# Replacements in a helical minibinder against a ChrR-like cupin

The target was a ChrR-like cupin domain-containing protein from Mycobacteriaceae, possibly one domain of it: MAKFVTTQDQRWASAYLAGFNVEECRLWDKGNLFAGIFKLPKGFVFPHHSHRSWVQIFVLDGQIRVDLDGHEPKSISAGGYYFVEPGDPHVETVEEDLTAFVTTAENREALNEAFI

The starting binder had 75 residues: MSLTPRERADADAYIRNLRLAAEQRGVEATEEELRRLRRIADRLGDALFLFRVQELVAQGKLDSEDLRAVIEENE

Co-folded model of the target and the binder:
């Protein structure tokens, strides 16, 4: 069955991510696939970490700096996209209040497990 | 033991995030207290000490008086 989520259908709730309370709009969390939208404040840092699955991030608003080990840092703003492979260590710094669409090939809980 | 360069960068991040979590929760965390927490992590060689404090604040499990007690108990 198809699922439709307009901007008016988005449901935002406080959620726990990386030791912090973020705003989350959950879109999908089934069958080893998660999709959601997160809002994070300027200044927040995702410390050095990696994931056991790929993670795709599409920036809807704001700006995030991505420091992938072995690469020059890149700042990604609205309309931009980045992808991290399983096991690729990186640091993310929120440079402007961020709204980002995130998908991963694991459940929602796996995103927090990267920060233990 | 001392923190590695990577662990020092993580500790810096945890302090920034702790400041944000404290603001979000209305927990008083002065710059001096954050510096004392950072020194504790450095002495212990344990950057994750800061992440654990950050988590407790974000979850509403550690108020301003609790934060002061954590600092005093670990100095």
């Amino acid at each position: 069955m198809a699922k439709f989520v307009t901007t008016q259908d988005q449901r935002w709730a406080s959620a726990y991510l990386a030791g912090f309370n973020v705003e989350e709009c959950r879109l999908w969390d089934k069958g080893n696939l998660f999709a959601g939208i997160f809002k994070l404040p300027k200044g927040f840092v995702f410390p050095h970490h990696s994931h056991r699955s790929w993670v795709q991030i599409f920036v809807l608003d704001g700006q995030i700096r991505v420091d992938l080990d072995g690469h020059e840092p890149k700042s990604i703003s609205a309309g931009g996209y980045y992808f991290v492979e399983p096991g690729d260590p990186h640091v993310e710094t929120v440079e402007e209040d961020l709204t980002a669409f995130v998908t991963t090939a694991e459940n929602r809980e796996a995103l927090n497990e990267a920060f233990i | 033991m001392s923190l590695t360069p990577r662990e020092r960068a993580d500790a810096d991040a945890y302090i920034r995030n702790l400041r944000l979590a404290a603001e979000q929760r209305g927990v008083e965390a002065t710059e001096e207290e954050l510096r004392r927490l950072r020194r504790i992590a450095d002495r212990l060689g344990d950057a994750l000490f800061l992440f654990r404090v950050q988590e407790l604040v974000a979850q509403g499990k550690l108020d301003s008086e609790d934060l002061r007690a954590v600092i005093e108990e670990n100095e």

The site combined strand residues of the target, including Y16, F20, N21 and G43 to V45, with loop residues such as A18, G19, P47 and H48. Binder helix 1 ran from target H48 past V45 and F44 to N21, while helix 3 faced the stretch from Y16 to N21.

All structures and changes in binding were computed, and none was checked by measurement. Each mutant was made from the running best, initially the starting binder, and compared with it. Replacements always refer to the binder.

## 1. Q24->L + Q54->T

The predicted binding outlook for Q24->L + Q54->T was strongly negative. No reliable complex emerged. Q24 in helix 1 had hydrogen-bonded to the side chain and backbone of target N21, and Q54 in helix 3 to the backbone of target A18 and G19. Leucine's side chain cannot form such bonds, and threonine probably lacked the reach.

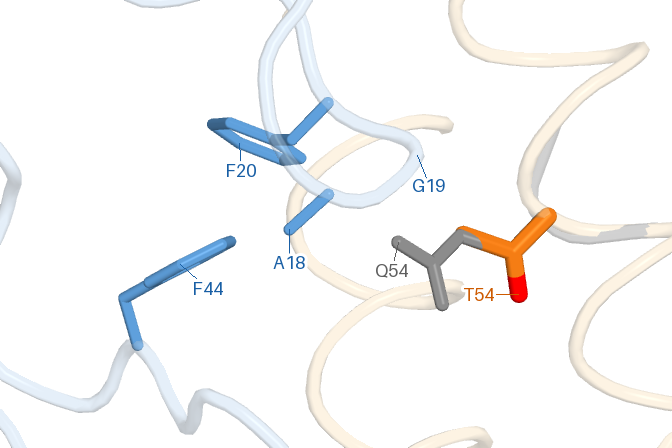
Q54->T beside target A18, G19, F20 and F44, with the old side chain gray, the new one orange and target residues blue. These views use one predicted model apiece and draw its polar contacts as dashes; a bond that most other predictions lack is treated as absent in the text.

## 2. R16->K + A58->L

Under R16->K + A58->L, predicted affinity fell sharply, and the binder's placement became uncertain. R16 had only grazed target G43 and V45. A58 had rested against target F20, with its backbone bonded to N21, so leucine may have crowded a close approach.

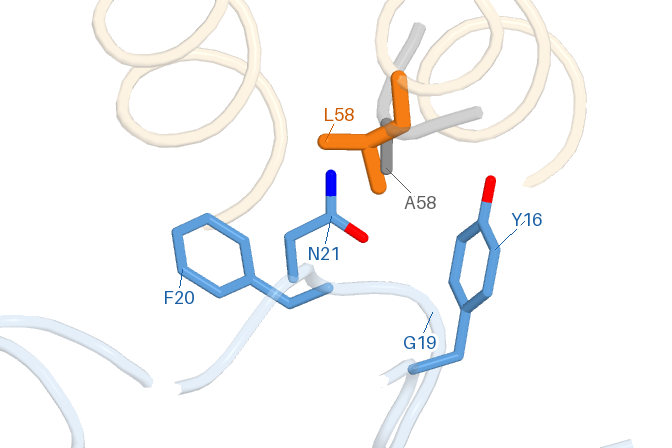
A58->L near target Y16, G19, F20 and N21.

## 3. R16->H + L48->F + E55->Q

Here R16->H + L48->F + E55->Q greatly lowered predicted binding, leaving no dependable pose. E55 had packed against and hydrogen-bonded to target Y16, whereas R16 was marginal and binder L48 made no consistent contact. Glutamine can still hydrogen-bond, so the contacts offered no clear explanation.

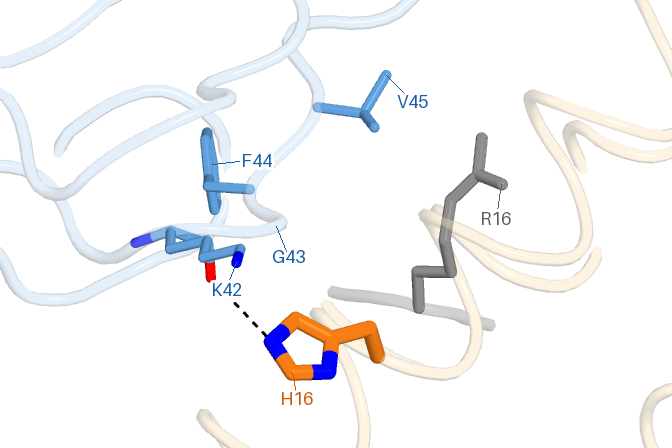
R16->H near target K42, G43, F44 and V45.

## 4. D10->L + A13->W + R25->S

For D10->L + A13->W + R25->S, the computed outlook was much poorer, with no convincing complex. In helix 1, D10 had bonded to the backbone of target H48, A13 had lain against V45 and P47, and R25 had brushed N21. Losing a hydrogen-bond acceptor or forcing tryptophan into alanine's space could each have been responsible.

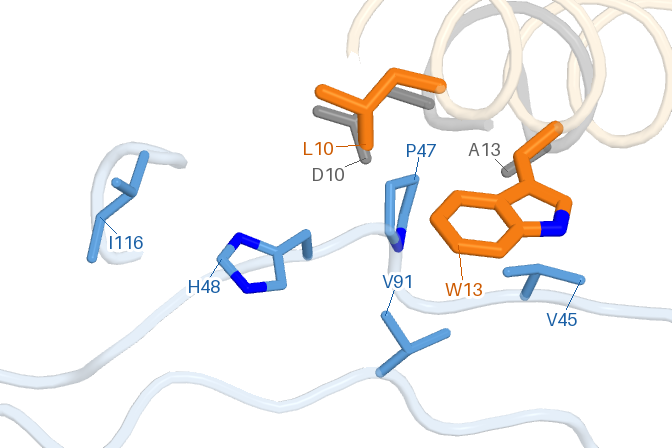
A13->W + D10->L near target V45, P47, H48 and I116.

## 5. R25->Q + E55->K

Under R25->Q + E55->K, predicted affinity rose, and this mutant became the running best. Q25 grazed target N21 as arginine had. K55 still lay against target Y16 but lacked glutamate's hydrogen bond, and binder Q54 stopped packing on target G19. These contacts did not explain the gain, though lysine's long methylene chain can suit an aromatic neighbor.

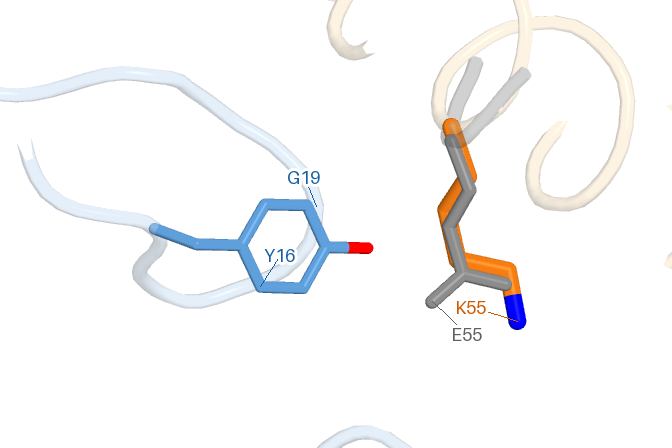
E55->K beside target Y16 and G19.

## 6. R16->M + Q54->R

Here R16->M + Q54->R cut modelled binding severely, and the pose could not be established. R16 had lightly touched target G43, V45 and T93. Q54's amide, bonded to the backbone of target A18 and G19, could both donate and accept hydrogen bonds. The larger arginine only donates and may have matched that loop poorly.

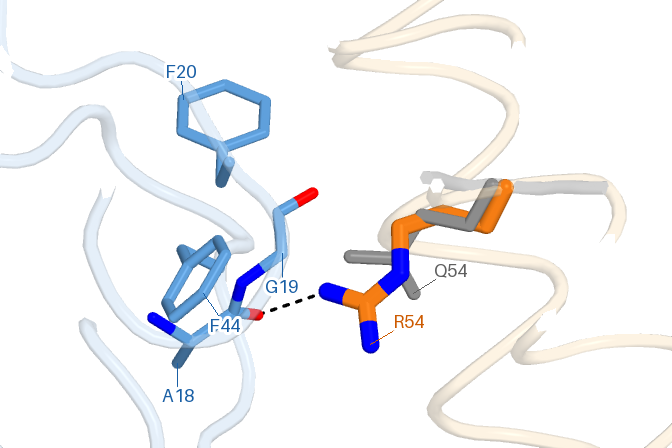
Q54->R near target A18, G19, F20 and F44.

## 7. L20->R + Q59->M

The predicted outlook for L20->R + Q59->M was far worse. M59 kept glutamine's contact with target Y16. L20 in helix 1 had nestled against target F20, G43 and F44, but R20 met P41 and F44, and the binder shifted. Gains, including a salt bridge from binder R6 to target D67, came with losses that included D10's bond to target H48. The aromatic patch probably accommodated a charge badly.

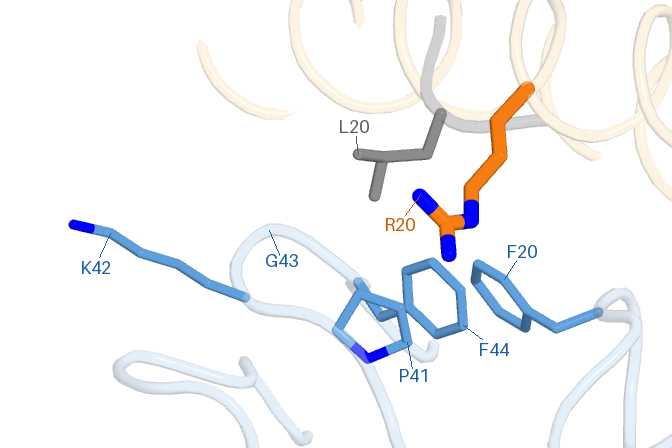
L20->R near target F20, P41, G43 and F44.

## 8. D10->I + Y14->I + K55->V

Under D10->I + Y14->I + K55->V, expected affinity dropped steeply, and no trustworthy pose remained. The replaced residues had bonded to target H48 and packed against P47 and Y16, respectively. Isoleucine could not supply D10's bond, and three beta-branched side chains may also have weakened the helices.

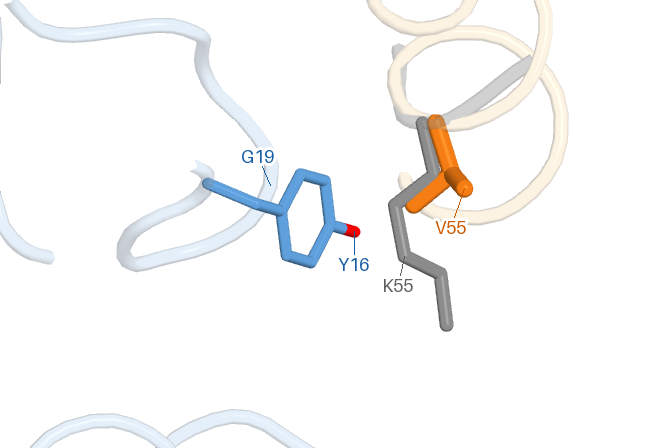
K55->V overlaid on the earlier design's pose, near target Y16 and G19.

## 9. Y14->K + L20->I + K55->E

Here Y14->K + L20->I + K55->E markedly lowered predicted binding, with no secure placement. Together they removed the ring against target P47, reshaped the side chain against F20, G43 and F44, and restored the original glutamate near Y16. Aromatic rings stack well on proline, so losing tyrosine was one plausible cost.

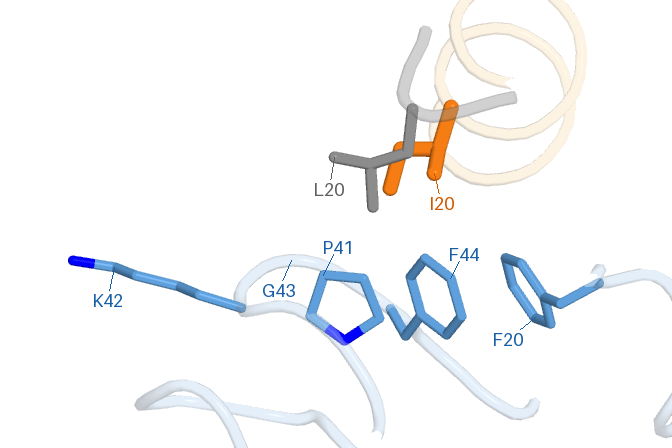
L20->I near target F20, P41, G43 and F44.

## 10. D10->H + A21->F + Q24->I

For D10->H + A21->F + Q24->I, the modelled outlook was strongly negative and the complex unresolved. Binder A21 and Q24 had both touched target F20, where phenylalanine may have been too bulky. Isoleucine could not reproduce Q24's bonds to target N21, and histidine changed the group bonded to target H48.

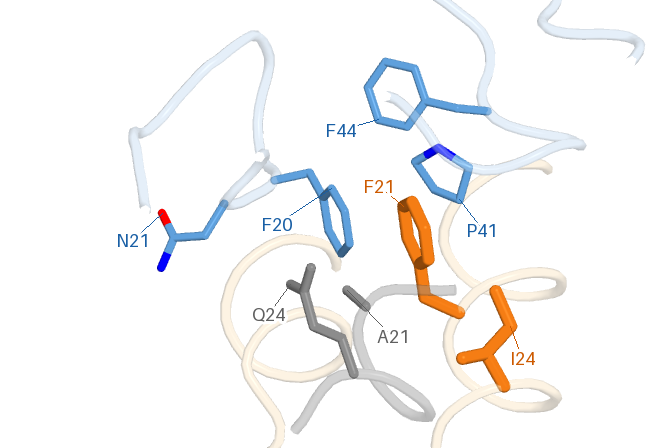
A21->F + Q24->I near target F20, N21, P41 and F44.

## 11. N17->Y + A58->D

Under N17->Y + A58->D, computed affinity declined heavily, without a credible pose. N17, midway along helix 1, had packed against target F44 and bonded to the backbone of V45. Tyrosine was probably too large for that role, while aspartate added a charge where A58's backbone had bonded to target N21.

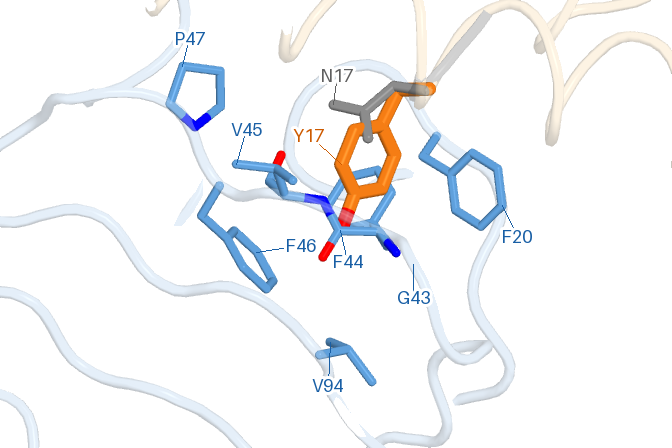
N17->Y overlaid on the earlier design's pose, near target F20, F44, V45 and P47.

## 12. A13->I + L20->I

Here A13->I + L20->I reduced predicted binding substantially. Both isoleucines kept their predecessors' partners: target V45 and P47 for I13, and F20, G43 and F44 for I20. However, binder D10 lost its bond to target H48. Extra bulk or branching may have nudged helix 1, suggesting that shape mattered as well as hydrophobicity.

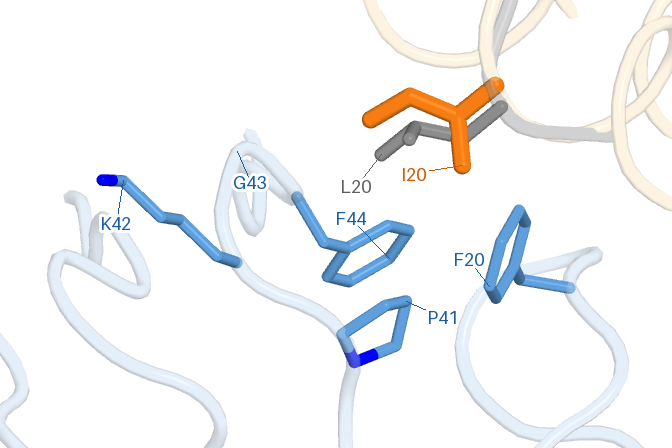
L20->I beside target F20, P41, G43 and F44.

## 13. D10->E + Y14->L

The predicted outlook for D10->E + Y14->L was negative. E10 preserved the bond to target H48 and also touched P47, against which L14 still packed. Binder R6, N17 and F51 gained contacts, while K55 left target Y16. The additions did not bring a better result, perhaps because leucine covered proline less well than tyrosine.

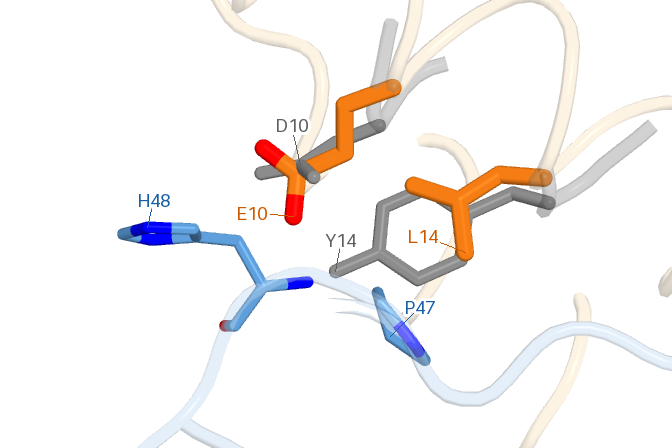
D10->E + Y14->L beside target P47 and H48.

## 14. R6->K + Y14->L + F51->Y

Under R6->K + Y14->L + F51->Y, predicted affinity went far down. K6 stayed against target H48 and added a salt bridge to D69, and L14 remained on P47. Y51 in helix 3 kept phenylalanine's packing with target A18, G19 and F115 and added a bond to G19's backbone. The contacts did not account for the decline, although Y14->L was shared with the previous mutant.

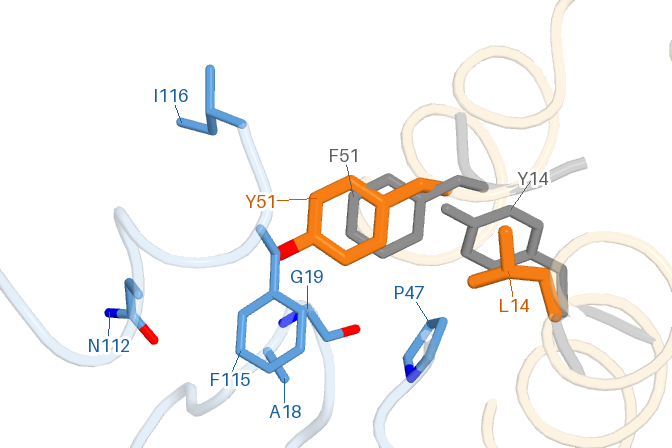
F51->Y + Y14->L near target A18, G19, P47 and F115.

## 15. R6->Q + F51->Y + L62->M

Here R6->Q + F51->Y + L62->M raised predicted binding, and all three were carried into the new running best. Q6 still packed on target H48, and loop position 62 still had no lasting contact. Y51 retained target A18, G19 and F115, reached I116 and bonded to F115's backbone, while binder K55 left target Y16. Tyrosine's hydroxyl may have helped, but the same replacement had appeared in the much poorer mutant 14, so any benefit depended on context.

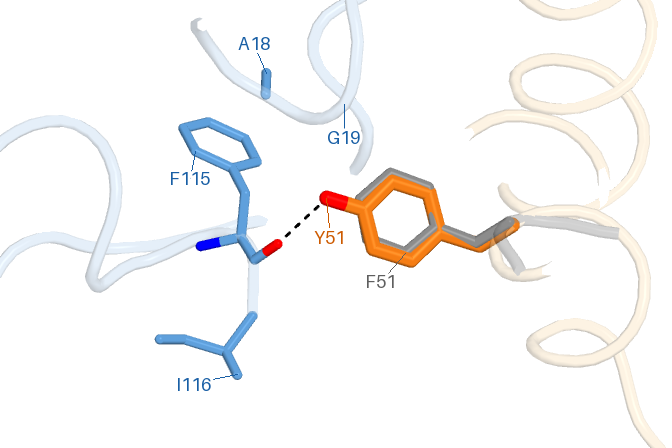
F51->Y beside target A18, G19, F115 and I116.

## 16. Y14->L + N17->D

For Y14->L + N17->D, the computed outlook was very unfavorable, with no well-defined complex. The ring against target P47 was again removed. Aspartate resembles asparagine in shape, but it lacks the amide donor and brings a charge, which may have disrupted the bond to target V45's backbone beside F44.

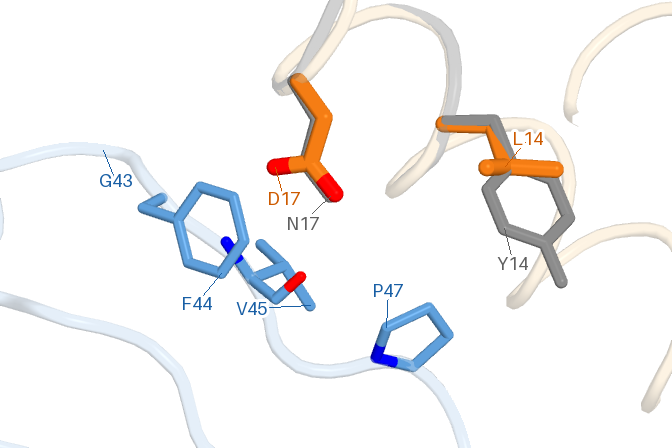
N17->D + Y14->L overlaid on the earlier design's pose, near target F44, V45 and P47.

## 17. Q6->K + L20->H + Q54->I

Under Q6->K + L20->H + Q54->I, expected affinity fell greatly, and the binder had no reliable position. Q6 had touched target H48. The likelier costs were a polar ring in leucine's place against target F20, G43 and F44, and the loss of Q54's bonds to the backbone of A18 and G19.

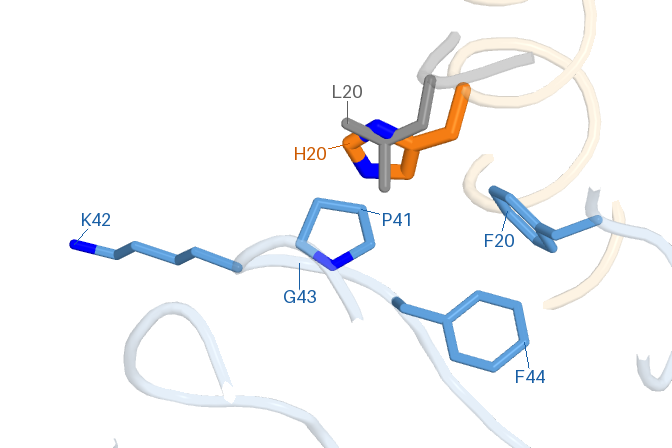
L20->H near target F20, P41, G43 and F44.

## 18. Q6->Y + Q24->E

Here Q6->Y + Q24->E sharply lowered modelled binding. Y6 still packed on target H48. E24 kept target F20 but lost both the packing and the backbone bond with N21, consistent with a need for glutamine's neutral amide. Binder D10 gained contacts with target P47 and H48, while K55 exchanged a backbone bond to target I116 for packing on G19.

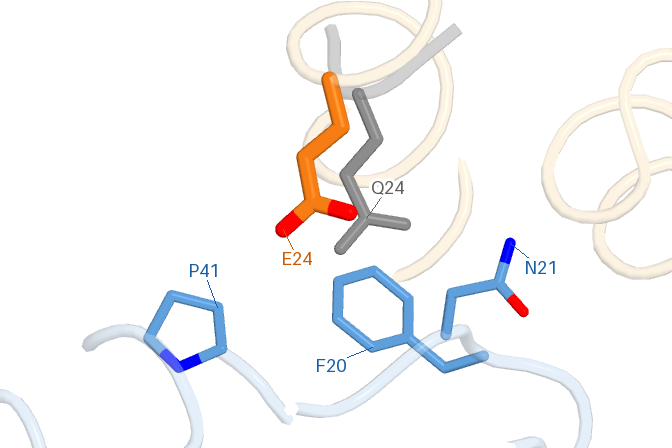
Q24->E beside target F20, N21 and P41.

## The final design

Mutant 15 was the overall best, carrying R6->Q + R25->Q + F51->Y + E55->K + L62->M. It was predicted to bind far better than the starting binder, through a confidently modelled interface.

Its sequence was: MSLTPQERADADAYIRNLRLAAEQQGVEATEEELRRLRRIADRLGDALFLYRVQKLVAQGKMDSEDLRAVIEENE

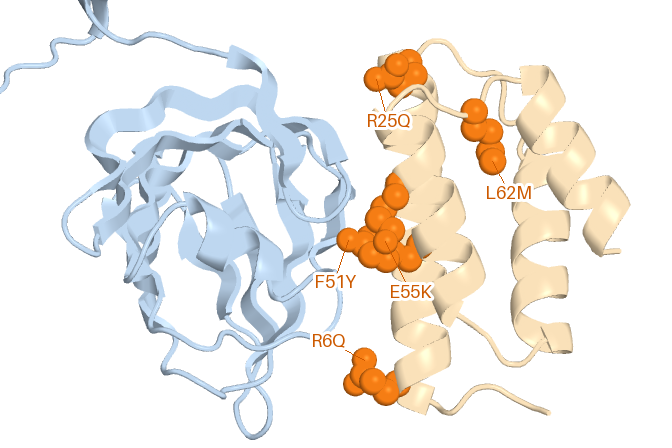
The whole final complex, with the target pale blue, the binder pale orange and side chains that differ from the start as orange spheres.

## What the predictions favored at this site

Every mutant combined replacements, so individual preferences remained inferences. The predictions favored short or neutral polar side chains matched to the target's exposed backbone: binder D10 at target H48, N17 at V45, Q24 at N21, and Q54 at A18 and G19.

Between those bonds, they favored binder L20 against target F20, G43 and F44, an aromatic Y14 against target P47, and alanine at the close approaches of binder positions 13, 21 and 58. Binder R16, which finally bonded to target G43's backbone, and Q59, against target Y16, were also retained. Gains came around this core, in combinations that included Y51 against target F115 and I116, and K55, which ended bonded to I116's backbone.

The predictions argued against enlarging the alanines, putting charge, polarity or beta-branching at binder position 20, removing the ring at 14, and exchanging the amides at 17, 24 and 54 for charged or hydrophobic groups. Added salt bridges and extra contacts were not enough on their own to improve predicted binding.